Changes to a minibinder against an AAA domain-containing protein

The target is an AAA domain-containing protein, or possibly one domain of it: MIFKRKIYDELLRWKRTDEGRTAVLIQGARRVGKSTVAEEFATNEYDTHILVDFAACSSEIRDLFNDVSDLNRIFMRLQLEYGIELRERKSVIIFDEVQLAPKARQAIKYLVKDGRYDYIEVSSINSIYPLVSDSRTL

The starting minibinder is: MKILKKTFEVDVDGEKVKVKVLYDKDDPDNGYLAYASKGGSIIDVSFDDDNEVKSIRVGDVEVEDPEEVEE

Predicted starting complex, target first:
Amino acid sequence: MIFKRKIYDELLRWKRTDEGRTAVLIQGARRVGKSTVAEEFATNEYDTHILVDFAACSSEIRDLFNDVSDLNRIFMRLQLEYGIELRERKSVIIFDEVQLAPKARQAIKYLVKDGRYDYIEVSSINSIYPLVSDSRTL
Amino acid sequence: MKILKKTFEVDVDGEKVKVKVLYDKDDPDNGYLAYASKGGSIIDVSFDDDNEVKSIRVGDVEVEDPEEVEE
């Protein structure tokens, strides 16, 4: 039985029970296919989704999250960039390689509170090292 | 492969935050899924030599040996 399937089932529970009040993080080694499971889940369970890959996105998209005072602007720019309509309570936004975009991570608090969409963060950095490196390598 | 789901309660700046963690007990490096009751928090999880949750970071606050709670 594949760990990817267990992640999928927990995403279903999260979507059903939390109703967009929290963002979910998927983190770990690339072996589990974490970006693939998040995108498969979004494709199957939502009407539309936008995947923002912070390893490959433009500086304009990365800089969107520097100013969260107008969330409508952020959502409009994402829809224009990716050519995908976002639909309230029926769409999810995936932030892939989110560790590369600290402003986007900080913005998630406001995005979730706004409540229009669901949010999934995906990170390839293993958690056993980042907590120590927060104070720099000891 | 042994998949566990645990809930932890951590104190973040005087607010109690619940964090749910789904992980592989045999090898946490296979990845994990986590989310918190306080939305939008930056979360990181570390594991000890017995592959149990050792610390949880929520935003700028890191909590060692977080208390496991029911849920």

Every structure and binding outcome described here comes from computation, and none from experiment.

1. The first mutant carries S55F, in the binder's fifth strand, where the serine makes no lasting contact with the target. The change is predicted to be neutral, and the starting design remains the baseline. The phenylalanine finds no steady partner either, which probably explains the indifference, although elsewhere binder I42 reaches target Q106 and binder D44 forms a salt bridge with target R105.

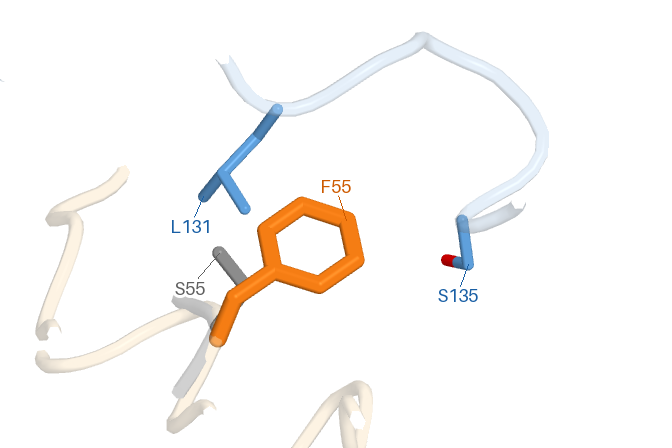
S55F near target L131 and S135, with the old side chain in gray, the new one in orange and target residues in blue. Each close-up shows one of several predicted models, with close polar atoms joined by dashes; the discussion ignores those that don't recur across predictions.

2. S37P alters a binder loop serine that only grazes target T22. Proline is predicted to be deleterious, so the serine stays. The mutant cannot be placed on the target with confidence, leaving no contacts to interpret. Proline may restrict the loop in a way that disturbs the adjoining third strand.

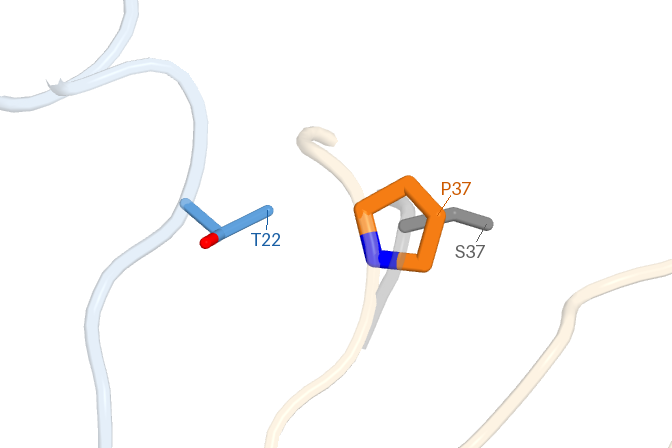
S37P beside target T22.

3. I42A trims a loop residue that rests against target R105. This is predicted to stabilize the complex, and the mutant becomes the baseline. Alanine still meets R105, while binder Y32 gains packing with target L25, binder A36 a backbone hydrogen bond to target T22, and binder G40 a main-chain hydrogen bond with target K109. The smaller side chain seems to let the surrounding backbone settle closer.

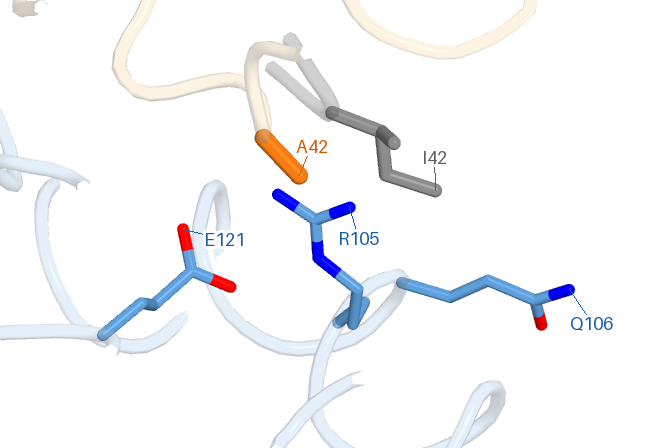
I42A with target R105, Q106 and E121.

4. In the third strand, binder A34 pairs backbone to backbone with target L25, and A34G removes its methyl group. The change is expected to hurt and is dropped. The hydrogen bond survives, but binder A42 loses touch with target R105. Glycine is flexible and a poor strand former, so it may loosen this segment.

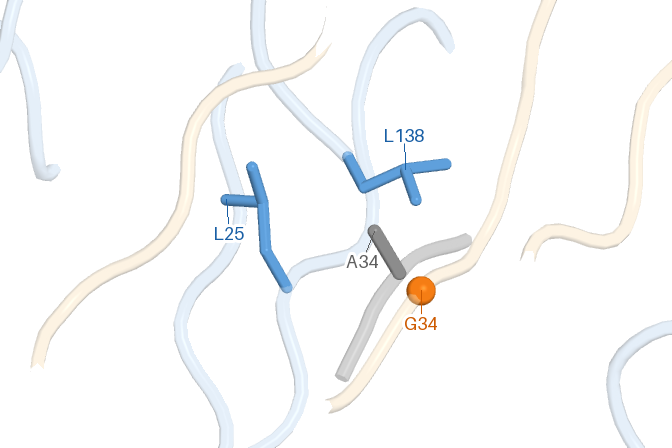
A34G with target L25 and L138.

5. V45L lengthens a fourth-strand residue that makes a backbone hydrogen bond to target S127. It is predicted to be harmful, and valine is kept. Leucine merely brushes target N126, and both the S127 bond and the contact between binder A42 and target R105 disappear. Perhaps the beta-branched valine holds this strand in better shape.

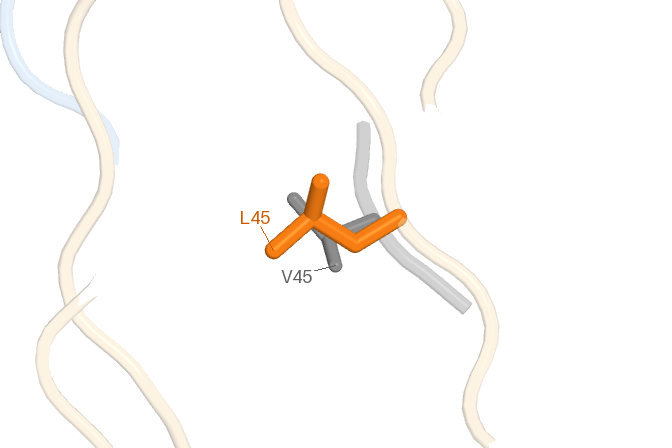
V45L, with no target residue near enough to be drawn.

6. Binder L33, in the third strand, nestles among target E10, L11, V24 and I26. Changing it to proline, L33P, is predicted to destabilize the complex severely, and the baseline stands. No reliable binding arrangement emerges. Proline would both shorten the hydrophobic side chain and distort the strand between binder Y32 and A34, whose backbones pair with the target.

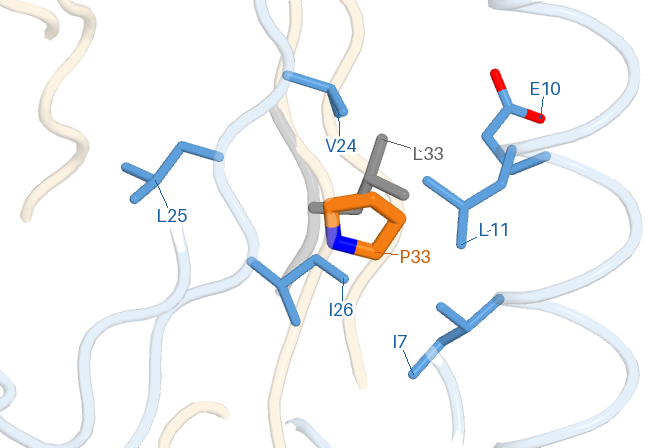
L33P among target I7, E10, L11, V24, L25 and I26.

7. D29L replaces a loop aspartate in light contact with target G28, A29 and N126. The mutant is predicted to be less stable as a complex and is set aside. Leucine gains a main-chain hydrogen bond with target A29, but the bond from binder A36 to target T22 is lost. A gain at one end of the third strand may come at the expense of the other.

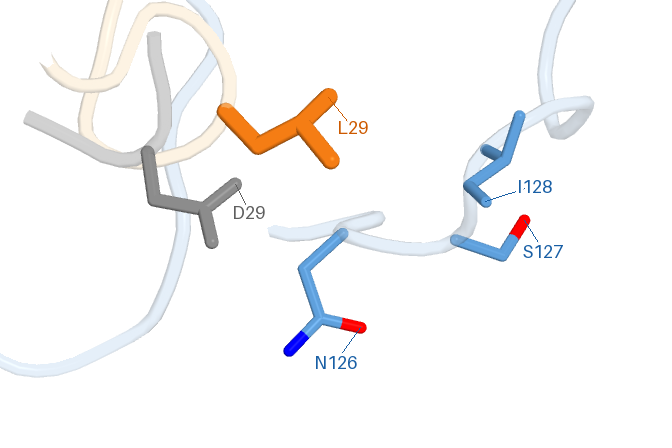
D29L near target N126, S127 and I128.

8. This mutant combines L33V and S37R. The leucine lies against target E10, L11, V24 and I26, while the serine skims target T22. Together the changes are predicted to be damaging, and neither is kept. Valine has only glancing contact with target L25, I26 and Q27, and arginine does no more at T22 than serine, though binder K20 gains a salt bridge with target E10. Lost leucine packing is a plausible cause, but the two effects are not separated.

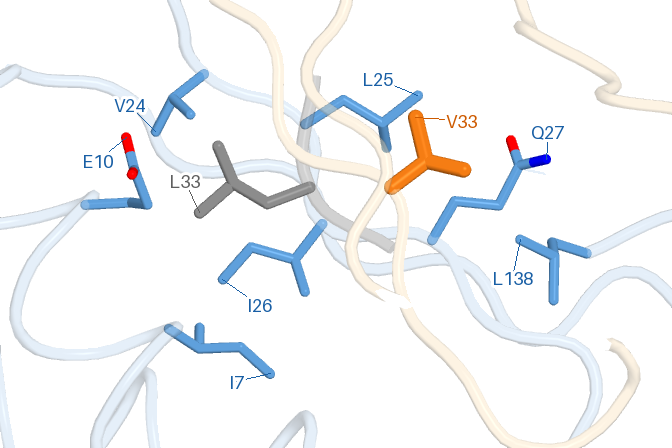
L33V with target residues including I7, E10, V24, L25, I26 and Q27.

9. Y35H changes a third-strand tyrosine that hydrogen bonds to target E10 and lies against E10, W14, D18 and V24. Histidine is predicted to be deleterious, leaving the baseline as it is. The smaller ring keeps target W14 and V24 but gives up E10 and D18, and binder A36 loses its bond to target T22. Tyrosine's reach and hydroxyl probably both matter.

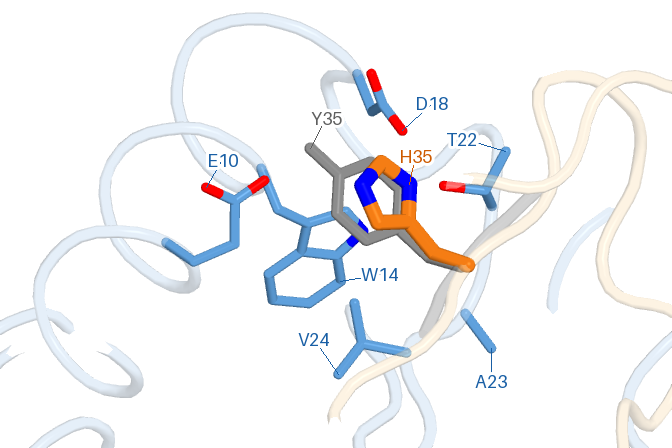
Y35H with target E10, W14, D18, T22, A23 and V24.

10. Binder L22, in the second strand, leans on F3, K6 and I7 of a target helix, and L22I moves its branch point toward the backbone. This is expected to hurt, so leucine remains. Isoleucine contacts target E10 instead. Since the two side chains are the same size, shape appears to decide which one reaches the nonpolar patch.

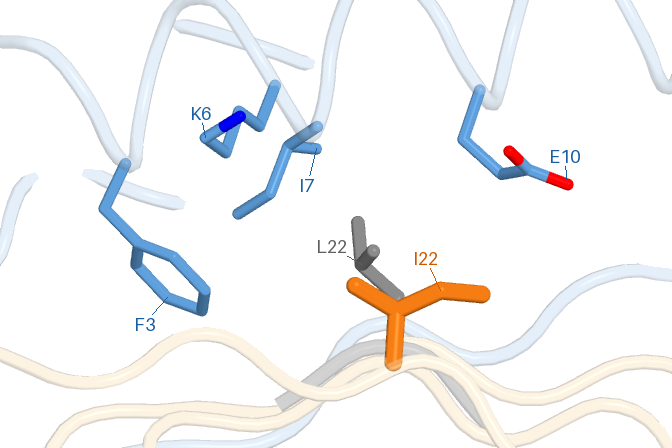
L22I with target F3, K6, I7 and E10.

11. I43N puts a polar side chain on a fourth-strand residue that has a backbone hydrogen bond to target R105. The change is predicted to destabilize the complex and is not carried forward. Asparagine loses that bond and only skirts target A23, L25 and R105. Isoleucine may serve indirectly, its hydrophobic, strand-favoring side chain keeping the backbone in position.

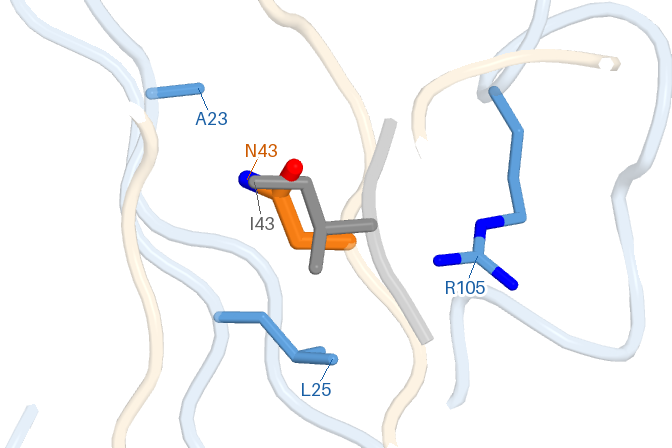
I43N with target A23, L25 and R105.

12. Next along the strand, D44T replaces the aspartate that forms a salt bridge with target R105. Threonine is predicted to be beneficial and joins I42A in the baseline. It still engages R105, now through a hydrogen bond. An exposed salt bridge is often worth little, so a residue that suits a strand and keeps a polar link may be the better bargain.

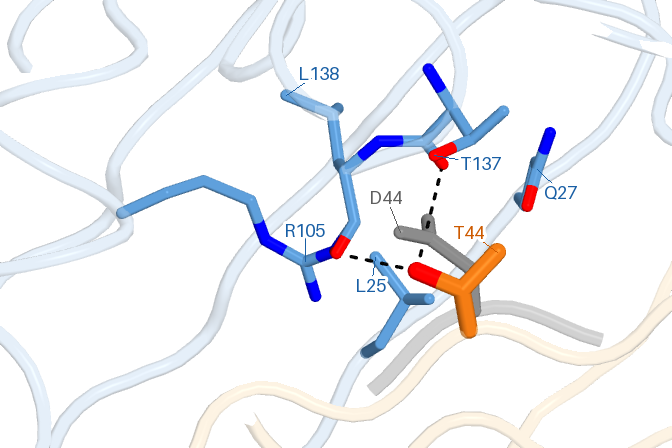
D44T with target L25, Q27, R105, T137 and L138.

13. I43F brings an aromatic ring to the binder position with the backbone bond to target R105. It is predicted to be very harmful, and isoleucine stays. Phenylalanine preserves that bond and adds packing against target L25, but binder T44 loses its own hydrogen bond to R105. The ring may crowd the strand out of place, though the contacts alone hardly explain so large a penalty.

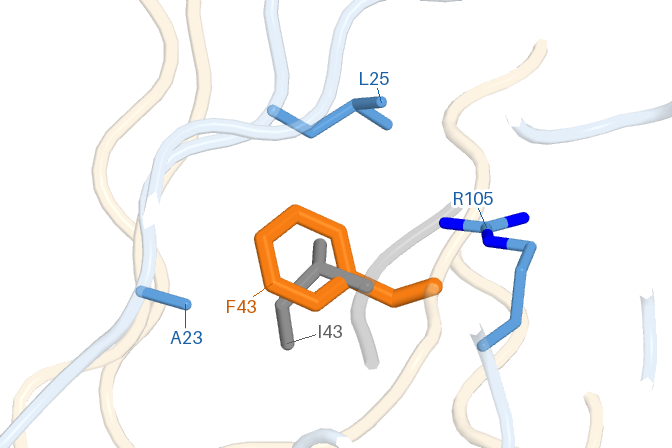
I43F with target A23, L25 and R105.

14. L33Y and G40W come together, replacing the leucine that contacts target E10, L11, V24 and I26 and the loop glycine whose backbone bonds with target K109. The pair is predicted to be highly damaging and is discarded. The model gives no dependable placement for this binder. Either large ring could be hard to accommodate, and neither can be singled out.

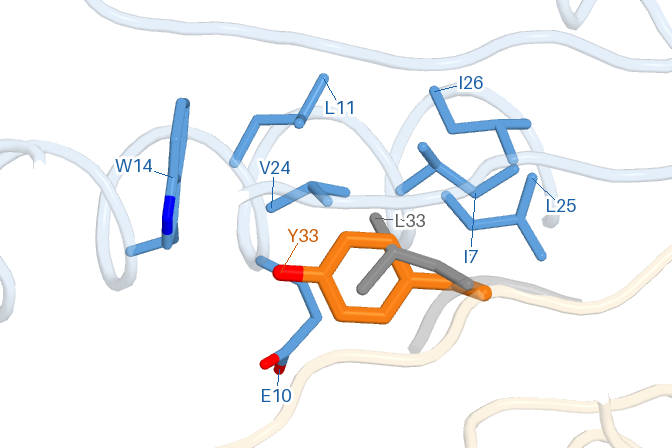
L33Y among target I7, E10, L11, W14, V24, L25 and I26.

15. L33K, on its own, puts a charge where the leucine meets target E10, L11, V24 and I26. It is expected to hurt badly, and the baseline is unchanged. Again the binding arrangement is too uncertain to read. Despite the nearby glutamate, the site is mostly hydrophobic, and burying an amino group there is probably costly.

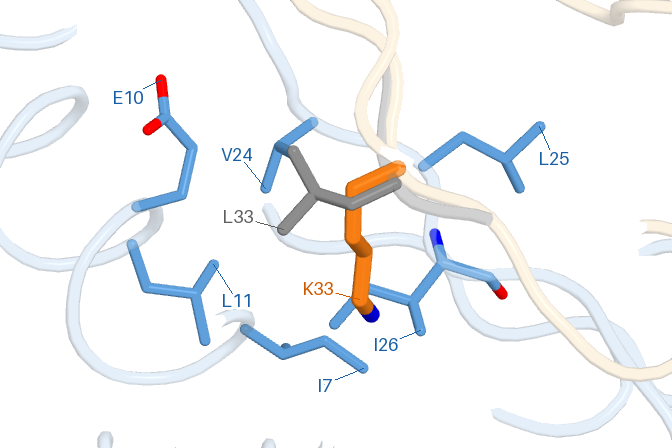
L33K laid onto the baseline's pose, with target I7, E10, L11, V24, L25 and I26.

16. A34I enlarges the binder alanine whose main chain pairs with target L25. The change is predicted to be strongly deleterious, so alanine is retained. Isoleucine keeps the hydrogen bond and presses against L25, but the binder shifts and its Y32 loses contact with that same leucine. Taken with A34G, this suggests a position that benefits from a methyl group and has little room for more.

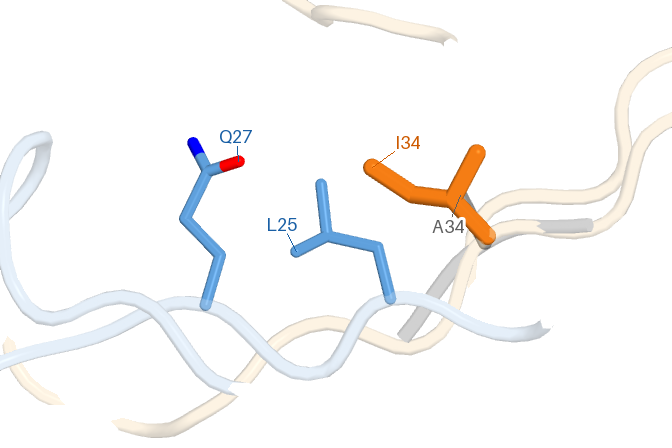
A34I with target L25 and Q27.

17. L33S substitutes a small polar residue for the leucine seated against target E10, L11, V24 and I26. Serine is predicted to destabilize the complex greatly and is rejected. It makes only faint contact with target E10, L25 and I26, and binder N30 comes away from target F3. As with the other changes here, the likely trouble is the loss of a well-fitted hydrophobic side chain.

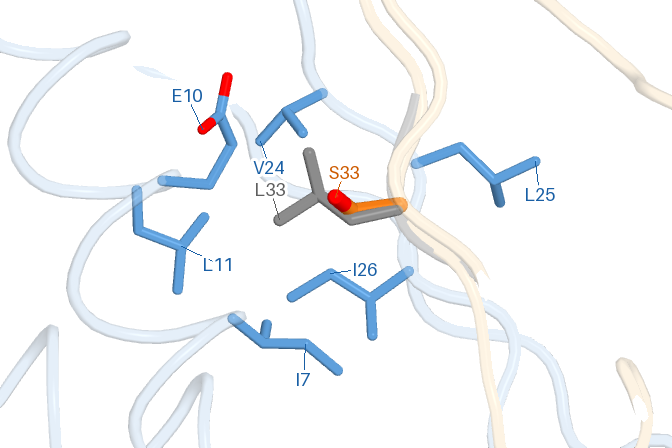
L33S among target I7, E10, L11, V24, L25 and I26.

18. P28E and K38E place glutamates in binder loops, where the proline has no persistent target contact and the lysine just brushes target T22. The combination is predicted to be advantageous, and both changes enter the baseline. Binder E28 stays clear of the target, while E38 lightly touches target R21 and T22. A negative charge may suit the neighborhood of R21 better, but these contacts explain little, and neither change can take the credit alone.

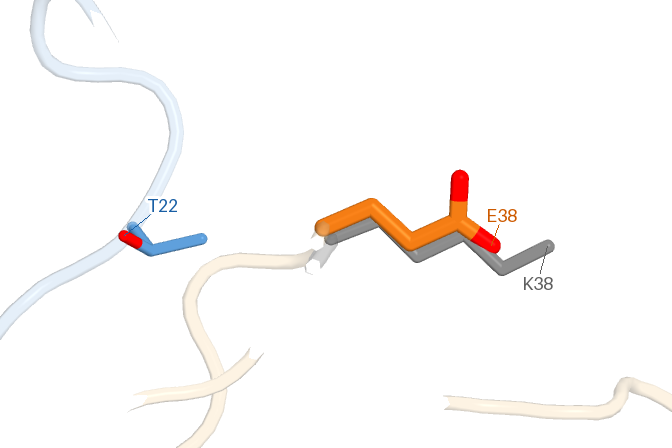
K38E beside target T22.

The best design overall carries P28E, K38E, I42A and D44T. Its interface is modelled with confidence, and it is predicted to form a far more stable complex than the starting design.

Its sequence is: MKILKKTFEVDVDGEKVKVKVLYDKDDEDNGYLAYASEGGSAITVSFDDDNEVKSIRVGDVEVEDPEEVEE

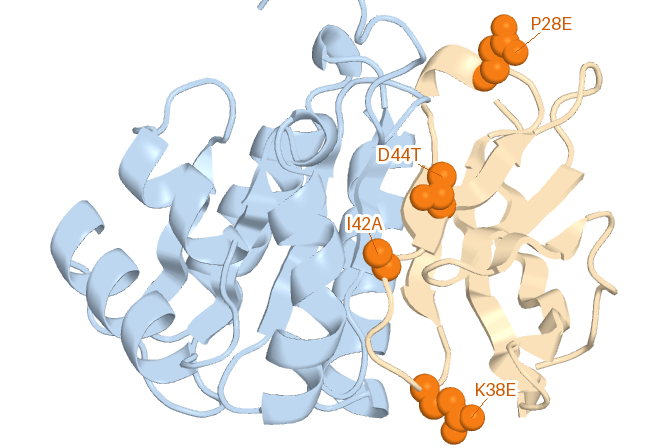
The whole final complex, with the target in pale blue, the binder in pale orange and the side chains that differ from the start as orange spheres.

The predictions favor a binder that lays its third strand along a target strand, with binder Y32 and A34 pairing through their backbones with target Q27 and L25. Between them, binder position 33 wants leucine, which in the final model meets target I7, E10, L11, V24 and I26. Every mutant that replaces it fares worse. Alanine suits position 34 better than glycine or isoleucine, and position 35 favors tyrosine, which covers target W14 and V24 while hydrogen bonding to E10. Binder M1, I3, K5, L22 and N30 cover the target helix from I2 to E10, though only position 22 is probed, and there leucine is preferred to isoleucine.

Around target R105, the predictions favor a small residue at binder position 42, isoleucine at 43 and a hydrogen-bonding threonine at 44, with valine kept at 45 and the backbone of G40 reaching target K109. Glutamates at binder positions 28 and 38 are favored as a pair. The things to avoid are proline in or just after the pairing strand, polar or charged side chains at 33, asparagine at 43, leucine at 29, and extra bulk at 34 or 43, even where it adds a contact.